User: The target is a DUF3224 domain-containing protein from Streptomyces.

Target sequence: MSDEVIGELRNTVNATRVVSVENDTVVLELSAAGTGQFLGQAVTDFGTHVSTRYLDGTESASAQIVITSESGQGQLVLVGSATGEVGAGGTVTFKGMVTARAPEGPFAELNGKALLGESVVDPDGIAVHHYRRY

Starting minibinder: MSAEIERSVLAIYEELWAEGGREEAKLFAARLMEVGEIDYEGAIEVLEDLLEADLSRRARRRVRRALREARRARRRARRRS

Predicted complex (target, then binder):
């Protein structure tokens, strides 16, 4: 396991949809896009996140993220889930794991691997994600 | 512009939740779901409805600001049409 951050993404929520508000839960679907770096490559990303919040204050989330190198030569897809904690100012911190798909190109060493993810999302929909090798 | 309105609405939801207004946040989310997609008219309707709820002083200020922004955006859109 490595403590080194190998990917960092900064993105902004650009769409929000309420999926359900039943059984003391609120489920939101969020779209986000942004930029960052992965394995030293400048990238853009976009993805879909699903947040489930319970009235007891707990939260879980899932994500599907497509990352593309600025050169256009590489693509990395991350799929995963996390638990979230809502802070006093509405900032949410997430911790979880993703699986990576990158069958060729500059991200191929990550193909089929798990990555640890940590995210901080502020209430205005700006998020910073950090990924490390598992 | 639509993305900005949606982010403002999300911020309102997040603040309600963080300040312990989880039932108010659930009500707000339910109103958003009834509207469906957020456009100028939908956002204004939800924000006006939320002002009738029992909100904290800070949450009320955020809703009023979001409502002003949504109304301003609607006016600009109508002038161009």
């Amino acid at each position: 396991m490595s403590d080194e951050v190998i990917g960092e993404l900064r993105n902004t929520v650009n769409a929000t949809r309420v999926v359900s508000v039943e059984n003391d839960t609120v489920v939101l679907e969020l779209s986000a896009a942004g930029t960052g770096q992965f394995l030293g490559q400048a990238v853009t990303d976009f993805g879909t996140h699903v947040s489930t919040r319970y009235l007891d204050g707990t939260e879980s989330a899932s994500a599907q993220i497509v990352i593309t190198s600025e050169s256009g030569q590489g693509q990395l897809v991350l799929v995963g889930s996390a638990t979230g904690e809502v802070g006093a100012g509405g900032t949410v911190t997430f911790k979880g794991m993703v699986t990576a798909r990158a069958p060729e190109g500059p991200f191929a060493e990550l193909n089929g691997k798990a990555l640890l993810g940590e995210s901080v999302v502020d209430p205005d929909g700006i998020a910073v994600h950090h990924y490390r090798r598992y | 512009m639509s993305a900005e309105i949606e982010r403002s609405v999300l911020a309102i939801y997040e603040e309600l939740w963080a300040e312990g207004g989880r039932e108010e946040a659930k009500l707000f989310a339910a109103r958003l779901m009834e509207v469906g997609e957020i456009d100028y008219e939908g956002a204004i309707e939800v924000l006006e409805d939320l002002l009738e709820a029992d909100l904290s002083r800070r949450a009320r200020r955020r809703v009023r600001r979001a409502l002003r922004e949504a109304r301003r955006a609607r006016r600009r859109a109508r002038r161009r049409s």

All structures and binding effects here are computed rather than measured, and may be mistaken.

The first round is L10P, in the binder's first helix, where Leu10 rests against target Val13. How does it fare?

Reply: The calculation strongly disfavors it, so the starting design remains the incumbent. No reliable bound structure emerges. Proline lacks the backbone NH that a helix needs, and probably distorts this one.

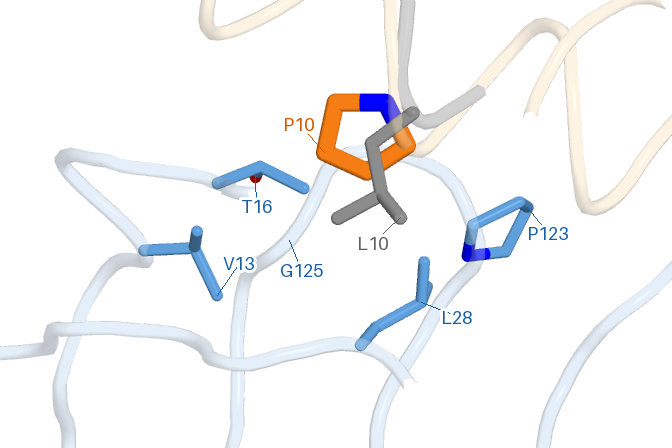
L10P overlaid on the incumbent's pose near target Val13 and Thr16, with the old side chain gray, the new one orange and target residues blue. In every panel, a dashed line is a polar contact in that particular model; the text goes by what most predictions agree on, which may be fewer bonds.

User: What about R22Y+E23M, in the second helix? Arg22 lies against target Leu55 and Gly57 and hydrogen-bonds to the backbone of Leu55 and Asp56. Binder Glu23 only grazes Leu55.

Reply: The pair is far inferior by the score, and the binder's placement becomes uncertain. Either change could be responsible.

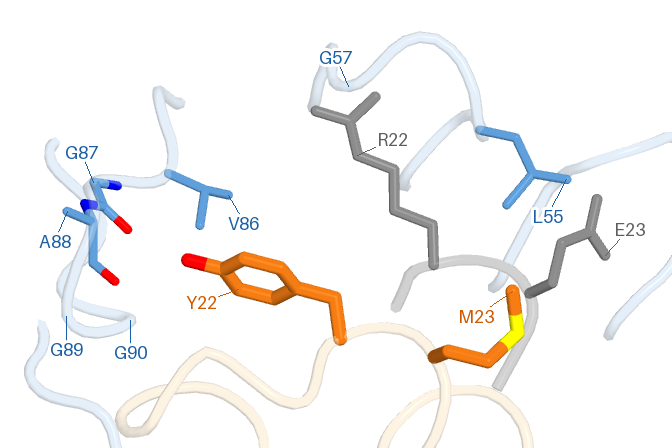
R22Y+E23M overlaid on the incumbent's pose, near target Leu55 and Gly57.

User: Next is R7K. In the first helix, Arg7 contacts target Thr12 and Val13, hydrogen-bonding to the latter's backbone.

Reply: Lysine is disfavored by the calculation and leaves the binding geometry unresolved. It keeps the charge, so arginine's reach or broad guanidinium group may be what matters.

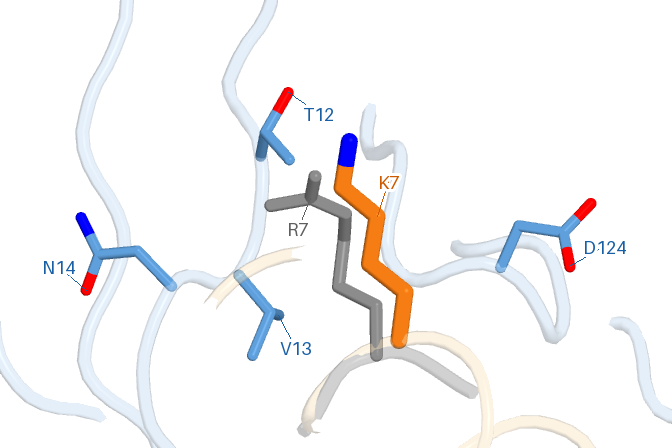
R7K beside target Thr12 and Val13.

User: And E14V? Glu14, also in the first helix, forms a salt bridge with target Arg53 and leans on Pro123.

Reply: By the score it is much inferior, with no dependable docking. Valine offers target Arg53 no hydrogen-bonding partner, which may explain the loss.

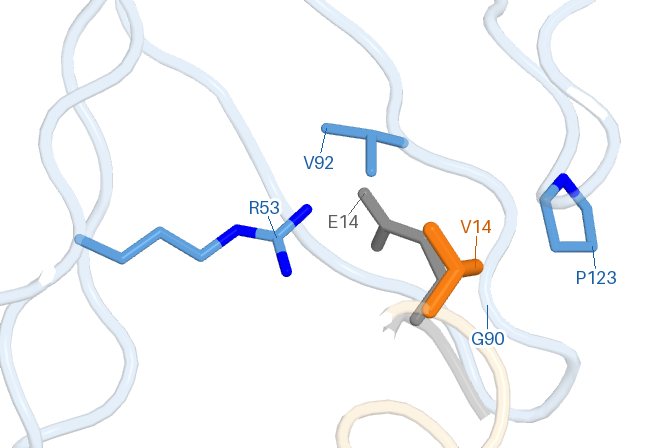
E14V overlaid on the incumbent's pose, near target Arg53 and Pro123.

User: E23D shortens the side chain that brushes target Leu55. What happens?

Reply: The calculation disfavors it heavily and finds no convincing complex. So marginal a contact doesn't explain that, though aspartate's lower helix propensity might contribute.

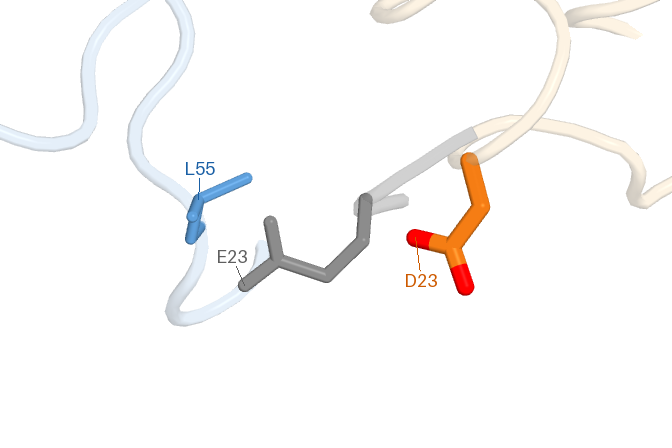
E23D overlaid on the incumbent's pose, near target Leu55.

User: How about L32M? Leu32, in the second helix, sits against target Val18.

Reply: Methionine is inferior by the score, and its contacts can't be assigned reliably. Branched leucine may fit there more snugly than a flexible chain.

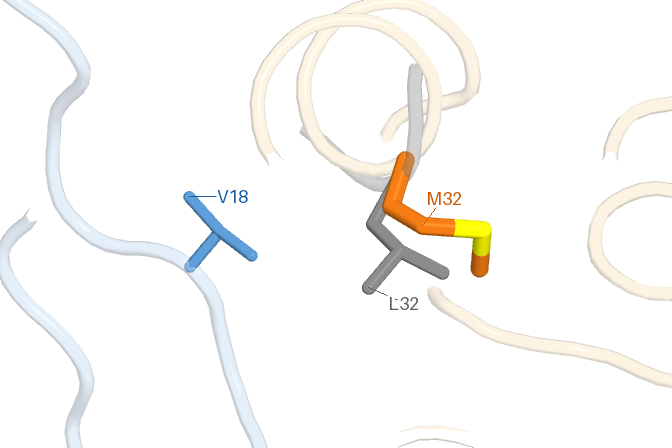
L32M beside target Val18.

User: E14T returns to the glutamate that contacts target Arg53 and Pro123. What does threonine do?

Reply: The score is about level, and the incumbent stays. Thr14 hydrogen-bonds to target Arg53 and touches Gly90 and Pro123, while binder Lys26 and Arg62 lose their salt bridges. Threonine resembles valine in shape, so the contrast suggests that this site needs a polar partner for Arg53, though not necessarily a charged one.

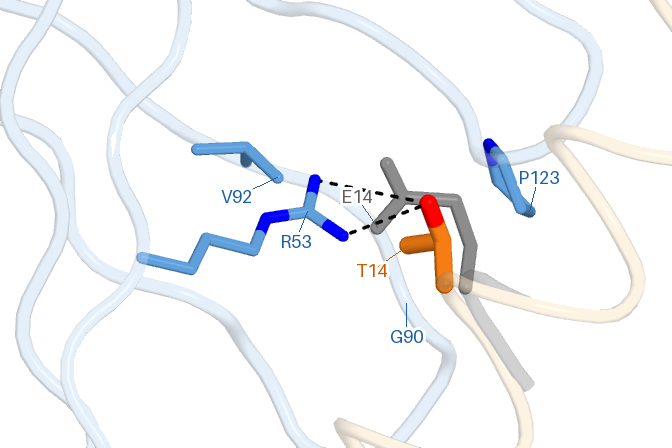
E14T among target Arg53, Gly90 and Pro123.

User: Now Y13F. Tyr13, in the first helix, nestles against target Val26, Leu28 and Arg53.

Reply: The calculation has no real preference, so the change isn't kept. Phe13 meets the same target residues, suggesting that the hydroxyl is dispensable.

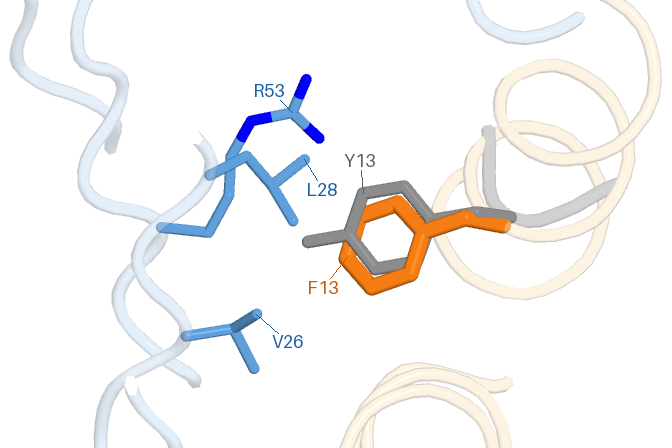
Y13F against target Val26, Leu28 and Arg53.

User: What if Y13M puts methionine on that same patch?

Reply: That is strongly disfavored by the calculation, with no settled binding mode. Hydrophobicity alone seems insufficient: a flat, rigid ring probably covers the target's Val26, Leu28 and Arg53 better.

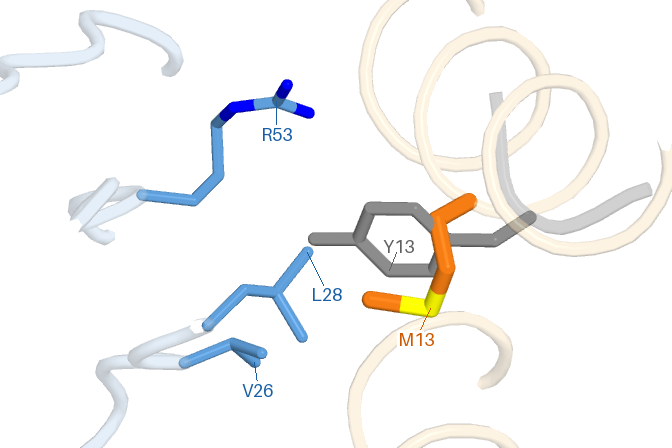
Y13M near target Val26, Leu28 and Arg53.

User: Then M33L. Met33, in the second helix, lies along target Val18, Ser20 and Val21.

Reply: Leucine is superior by the score, and this design becomes the incumbent. Leu33 keeps target Val18 and Ser20 but gives up Val21, while binder Lys26 loses its salt bridge to target Asp24 and gains a hydrogen bond to the Asn23 backbone. Leucine may sit on this strand with less loss of flexibility than methionine.

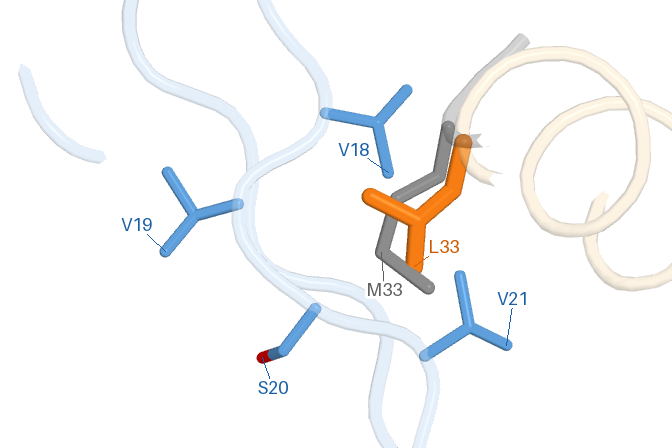
M33L along target Val18, Ser20 and Val21.

User: E6Q+W17Y alters the first helix. Glu6 touches target Ala15 and hydrogen-bonds with Thr16, while Trp17 spreads over target Arg53, Tyr54, Leu55 and Val86. What is the result?

Reply: The calculation disfavors it by a wide margin and cannot place the binder with confidence. Losing a charge or shrinking the ring could be the cause; this round doesn't separate them.

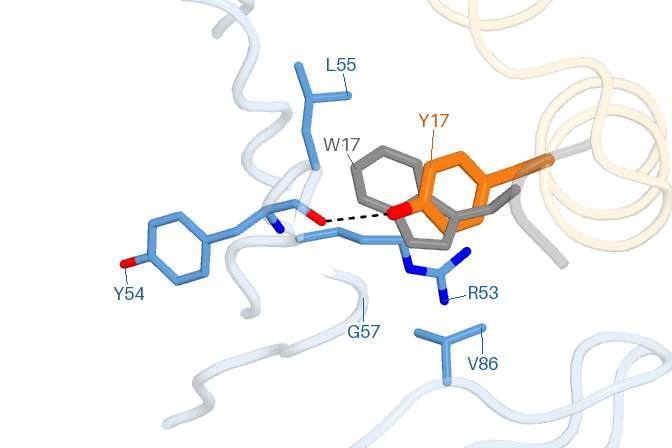
W17Y near target Arg53, Tyr54, Leu55 and Val86.

User: What of I38D? Ile38 is in a binder loop and has no consistent contact with the target.

Reply: It is far superior by the score and gives the new incumbent. Asp38 makes no lasting contact either, but the first helix's contacts shift. Binder Val9 and Leu10 now meet target Thr16, and Glu6 bonds to it backbone to backbone, while binder Ala3 and Arg7 lose target Asn14 and Thr12, respectively. The effect is presumably indirect, perhaps because aspartate suits the loop and changes how the helices sit.

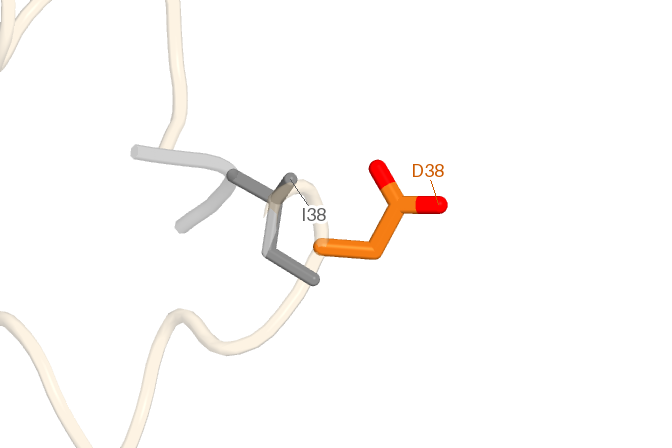
I38D, with no target residue close enough to be drawn.

User: Next comes L16I+K26I. Leu16, in the first helix, has no persistent target contact. Lys26, in the second, touches target Val21, Val26 and Leu55, bonds to the Asn23 backbone and, in this incumbent, pairs with Asp24.

Reply: The calculation favors the pair, and both changes are carried forward. Ile16 still has no regular partner on the target. Ile26 rests on target Asp24 and Val26, and binder Ala29 now reaches Val26 too. Closer nonpolar packing may outweigh the lost polar bonds, although this round can't divide the credit.

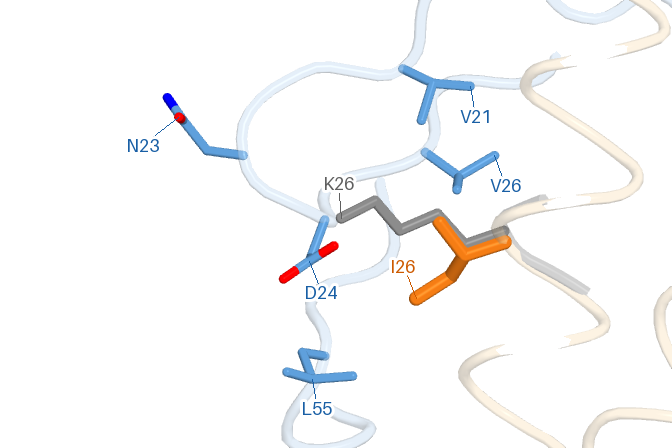
K26I near target Asp24, Val26 and Leu55.

User: And E6A+L33V? Glu6 currently touches target Ala15, bonds to the Thr16 backbone and forms a salt bridge with Arg17. Binder Leu33 covers target Val18, Val19 and Ser20.

Reply: Together they are inferior by the score. Ala6 keeps target Ala15 and Thr16 but loses the salt bridge, and Val33 misses target Val19. Binder Leu10 also leaves target Val13 and Leu30, though Ala3 and Arg7 regain contacts. Either shorter side chain could be loosening the fit.

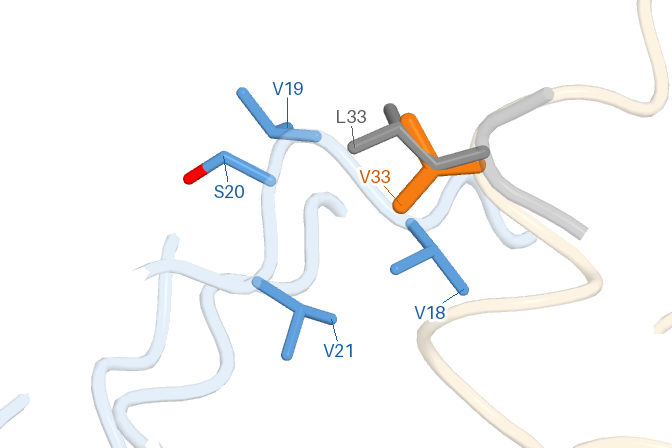
L33V beside target Val18, Val19 and Ser20.

User: What does W17Y do alone? Trp17 now lies on target Arg53, Leu55 and Val86.

Reply: It is sharply disfavored by the calculation. Tyr17 touches target Arg53 and Gly57 and hydrogen-bonds to the backbone of Tyr54 and Gly57, but no longer covers Leu55 or Val86. Binder Ala18 also loses target Gly89. The new bonds apparently can't replace tryptophan's broad nonpolar surface, which may also account for the result of E6Q+W17Y.

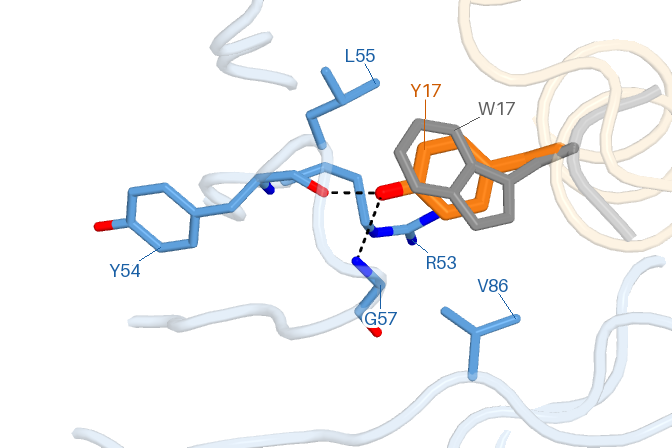
W17Y among target Arg53, Tyr54, Leu55, Gly57 and Val86.

User: How about Y13F+R22I? Tyr13 still sits on target Val26, Leu28 and Arg53, and binder Arg22 hydrogen-bonds to the backbone of target Leu55 and Asp56.

Reply: This combination is superior by the score and takes over as incumbent. Phe13 retains the ring's contacts, Ile22 just skims target Leu55, and binder Glu14 ends up near the like-charged target Glu59. The contacts don't explain the gain. Y13F was neutral earlier, which hints at R22I, but that was in a different background. Arginine's hydrogen bonds, at least, appear expendable.

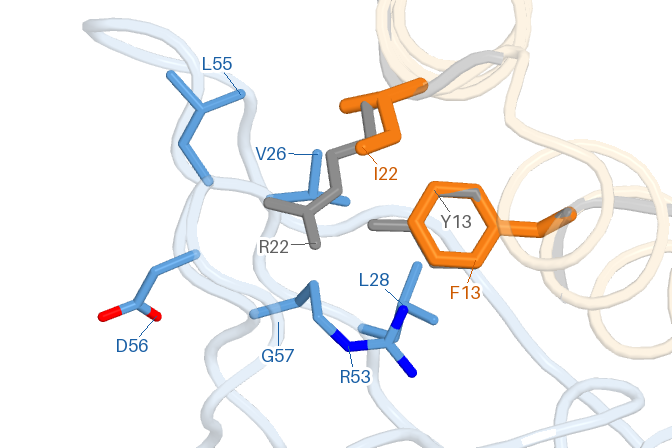
Y13F+R22I near target Val26, Leu28, Arg53 and Leu55.

User: Now F13E+W17F. Phe13 covers target Val26, Leu28 and Arg53, and binder Trp17 covers target Arg53, Leu55, Gly57 and Val86.

Reply: The calculation heavily disfavors it, and no trustworthy arrangement appears. Glutamate brings charge to a largely nonpolar patch, and phenylalanine offers less surface than tryptophan. Either or both could be at fault.

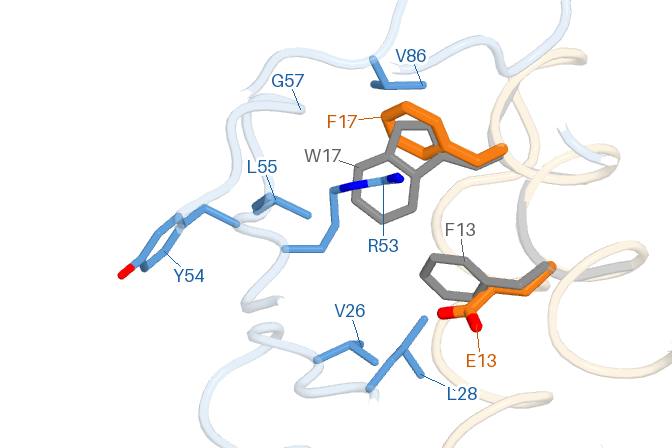
F13E+W17F overlaid on the incumbent's pose, near target Val26, Leu28, Arg53 and Val86.

User: I26K restores lysine where Ile26 meets target Asp24 and Val26. How does that compare?

Reply: Lysine is inferior by the score. It bonds to the backbone of target Asn23 and touches Leu55, but forms no salt bridge with Asp24, and both it and binder Ala29 lose target Val26. With Ile16 unchanged, this supports a benefit from Ile26 itself, probably through nonpolar packing.

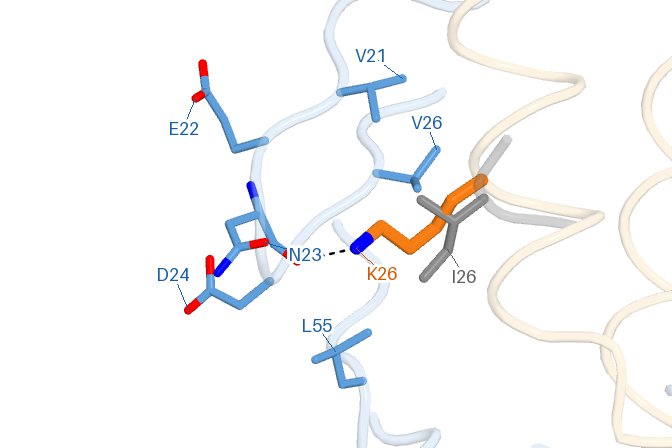
I26K near target Asn23, Asp24, Val26 and Leu55.

User: What about A18S+A29T? Ala18, in the first helix, touches target Gly89. Ala29, in the second, fits against target Val18 and Val26.

Reply: The pair is greatly disfavored by the calculation, leaving the binder without a well-defined position. Both changes add a hydroxyl at a close contact and lower helix propensity, so neither can be singled out.

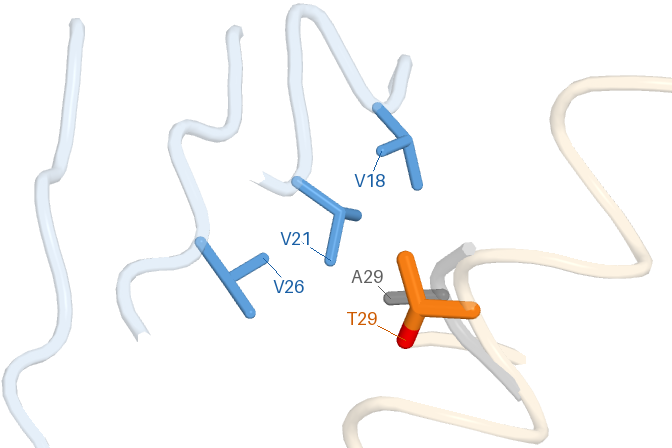
A29T near target Val18, Val21 and Val26.

User: Which design is best overall, and what does this target want from a binder?

Reply: The best carries Y13F+L16I+R22I+K26I+M33L+I38D. It is far superior to the start by the score, and its interface is predicted with confidence.

Final sequence: MSAEIERSVLAIFEEIWAEGGIEEAILFAARLLEVGEDDYEGAIEVLEDLLEADLSRRARRRVRRALREARRARRRARRRS

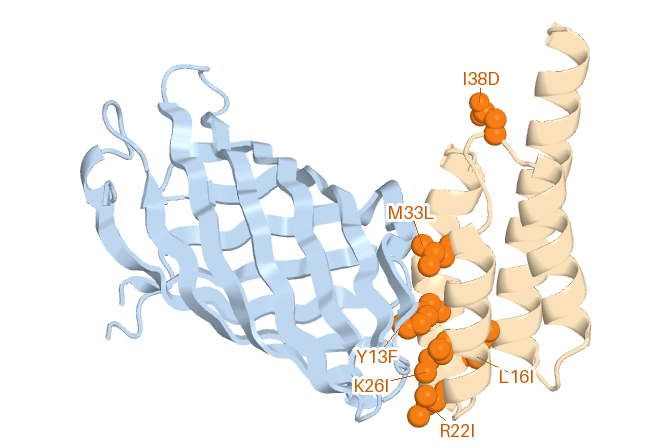
The final complex, with the target pale blue, the binder pale orange and side chains that differ from the start as orange spheres.

The predictions favor two helices laid against the target's strands with mostly nonpolar contacts. In the first, they favor an aromatic ring at position 13 over target Val26, Leu28 and Arg53, and tryptophan at 17 over target Arg53, Leu55 and Val86. Position 14 suits a polar partner for target Arg53, either glutamate or threonine. Binder Glu6, Val9 and Leu10 line the strand around target Thr16.

In the second helix, they favor isoleucine at 26 against target Val26 and leucine at 33 along target Val18 to Ser20. Alanine at 18 and 29 is the safer choice, though these were only changed together. Binder Arg62 adds a modelled salt bridge to target Asp124, and aspartate is strongly favored at loop position 38 despite making no steady contact.

The predictions argue against proline at 10, methionine at 13 or 32, valine at 14, a smaller ring at 17, aspartate at 23 and lysine at 7 or 26. Above all, they discourage trading the nonpolar coverage at 17 and 26 for extra hydrogen bonds.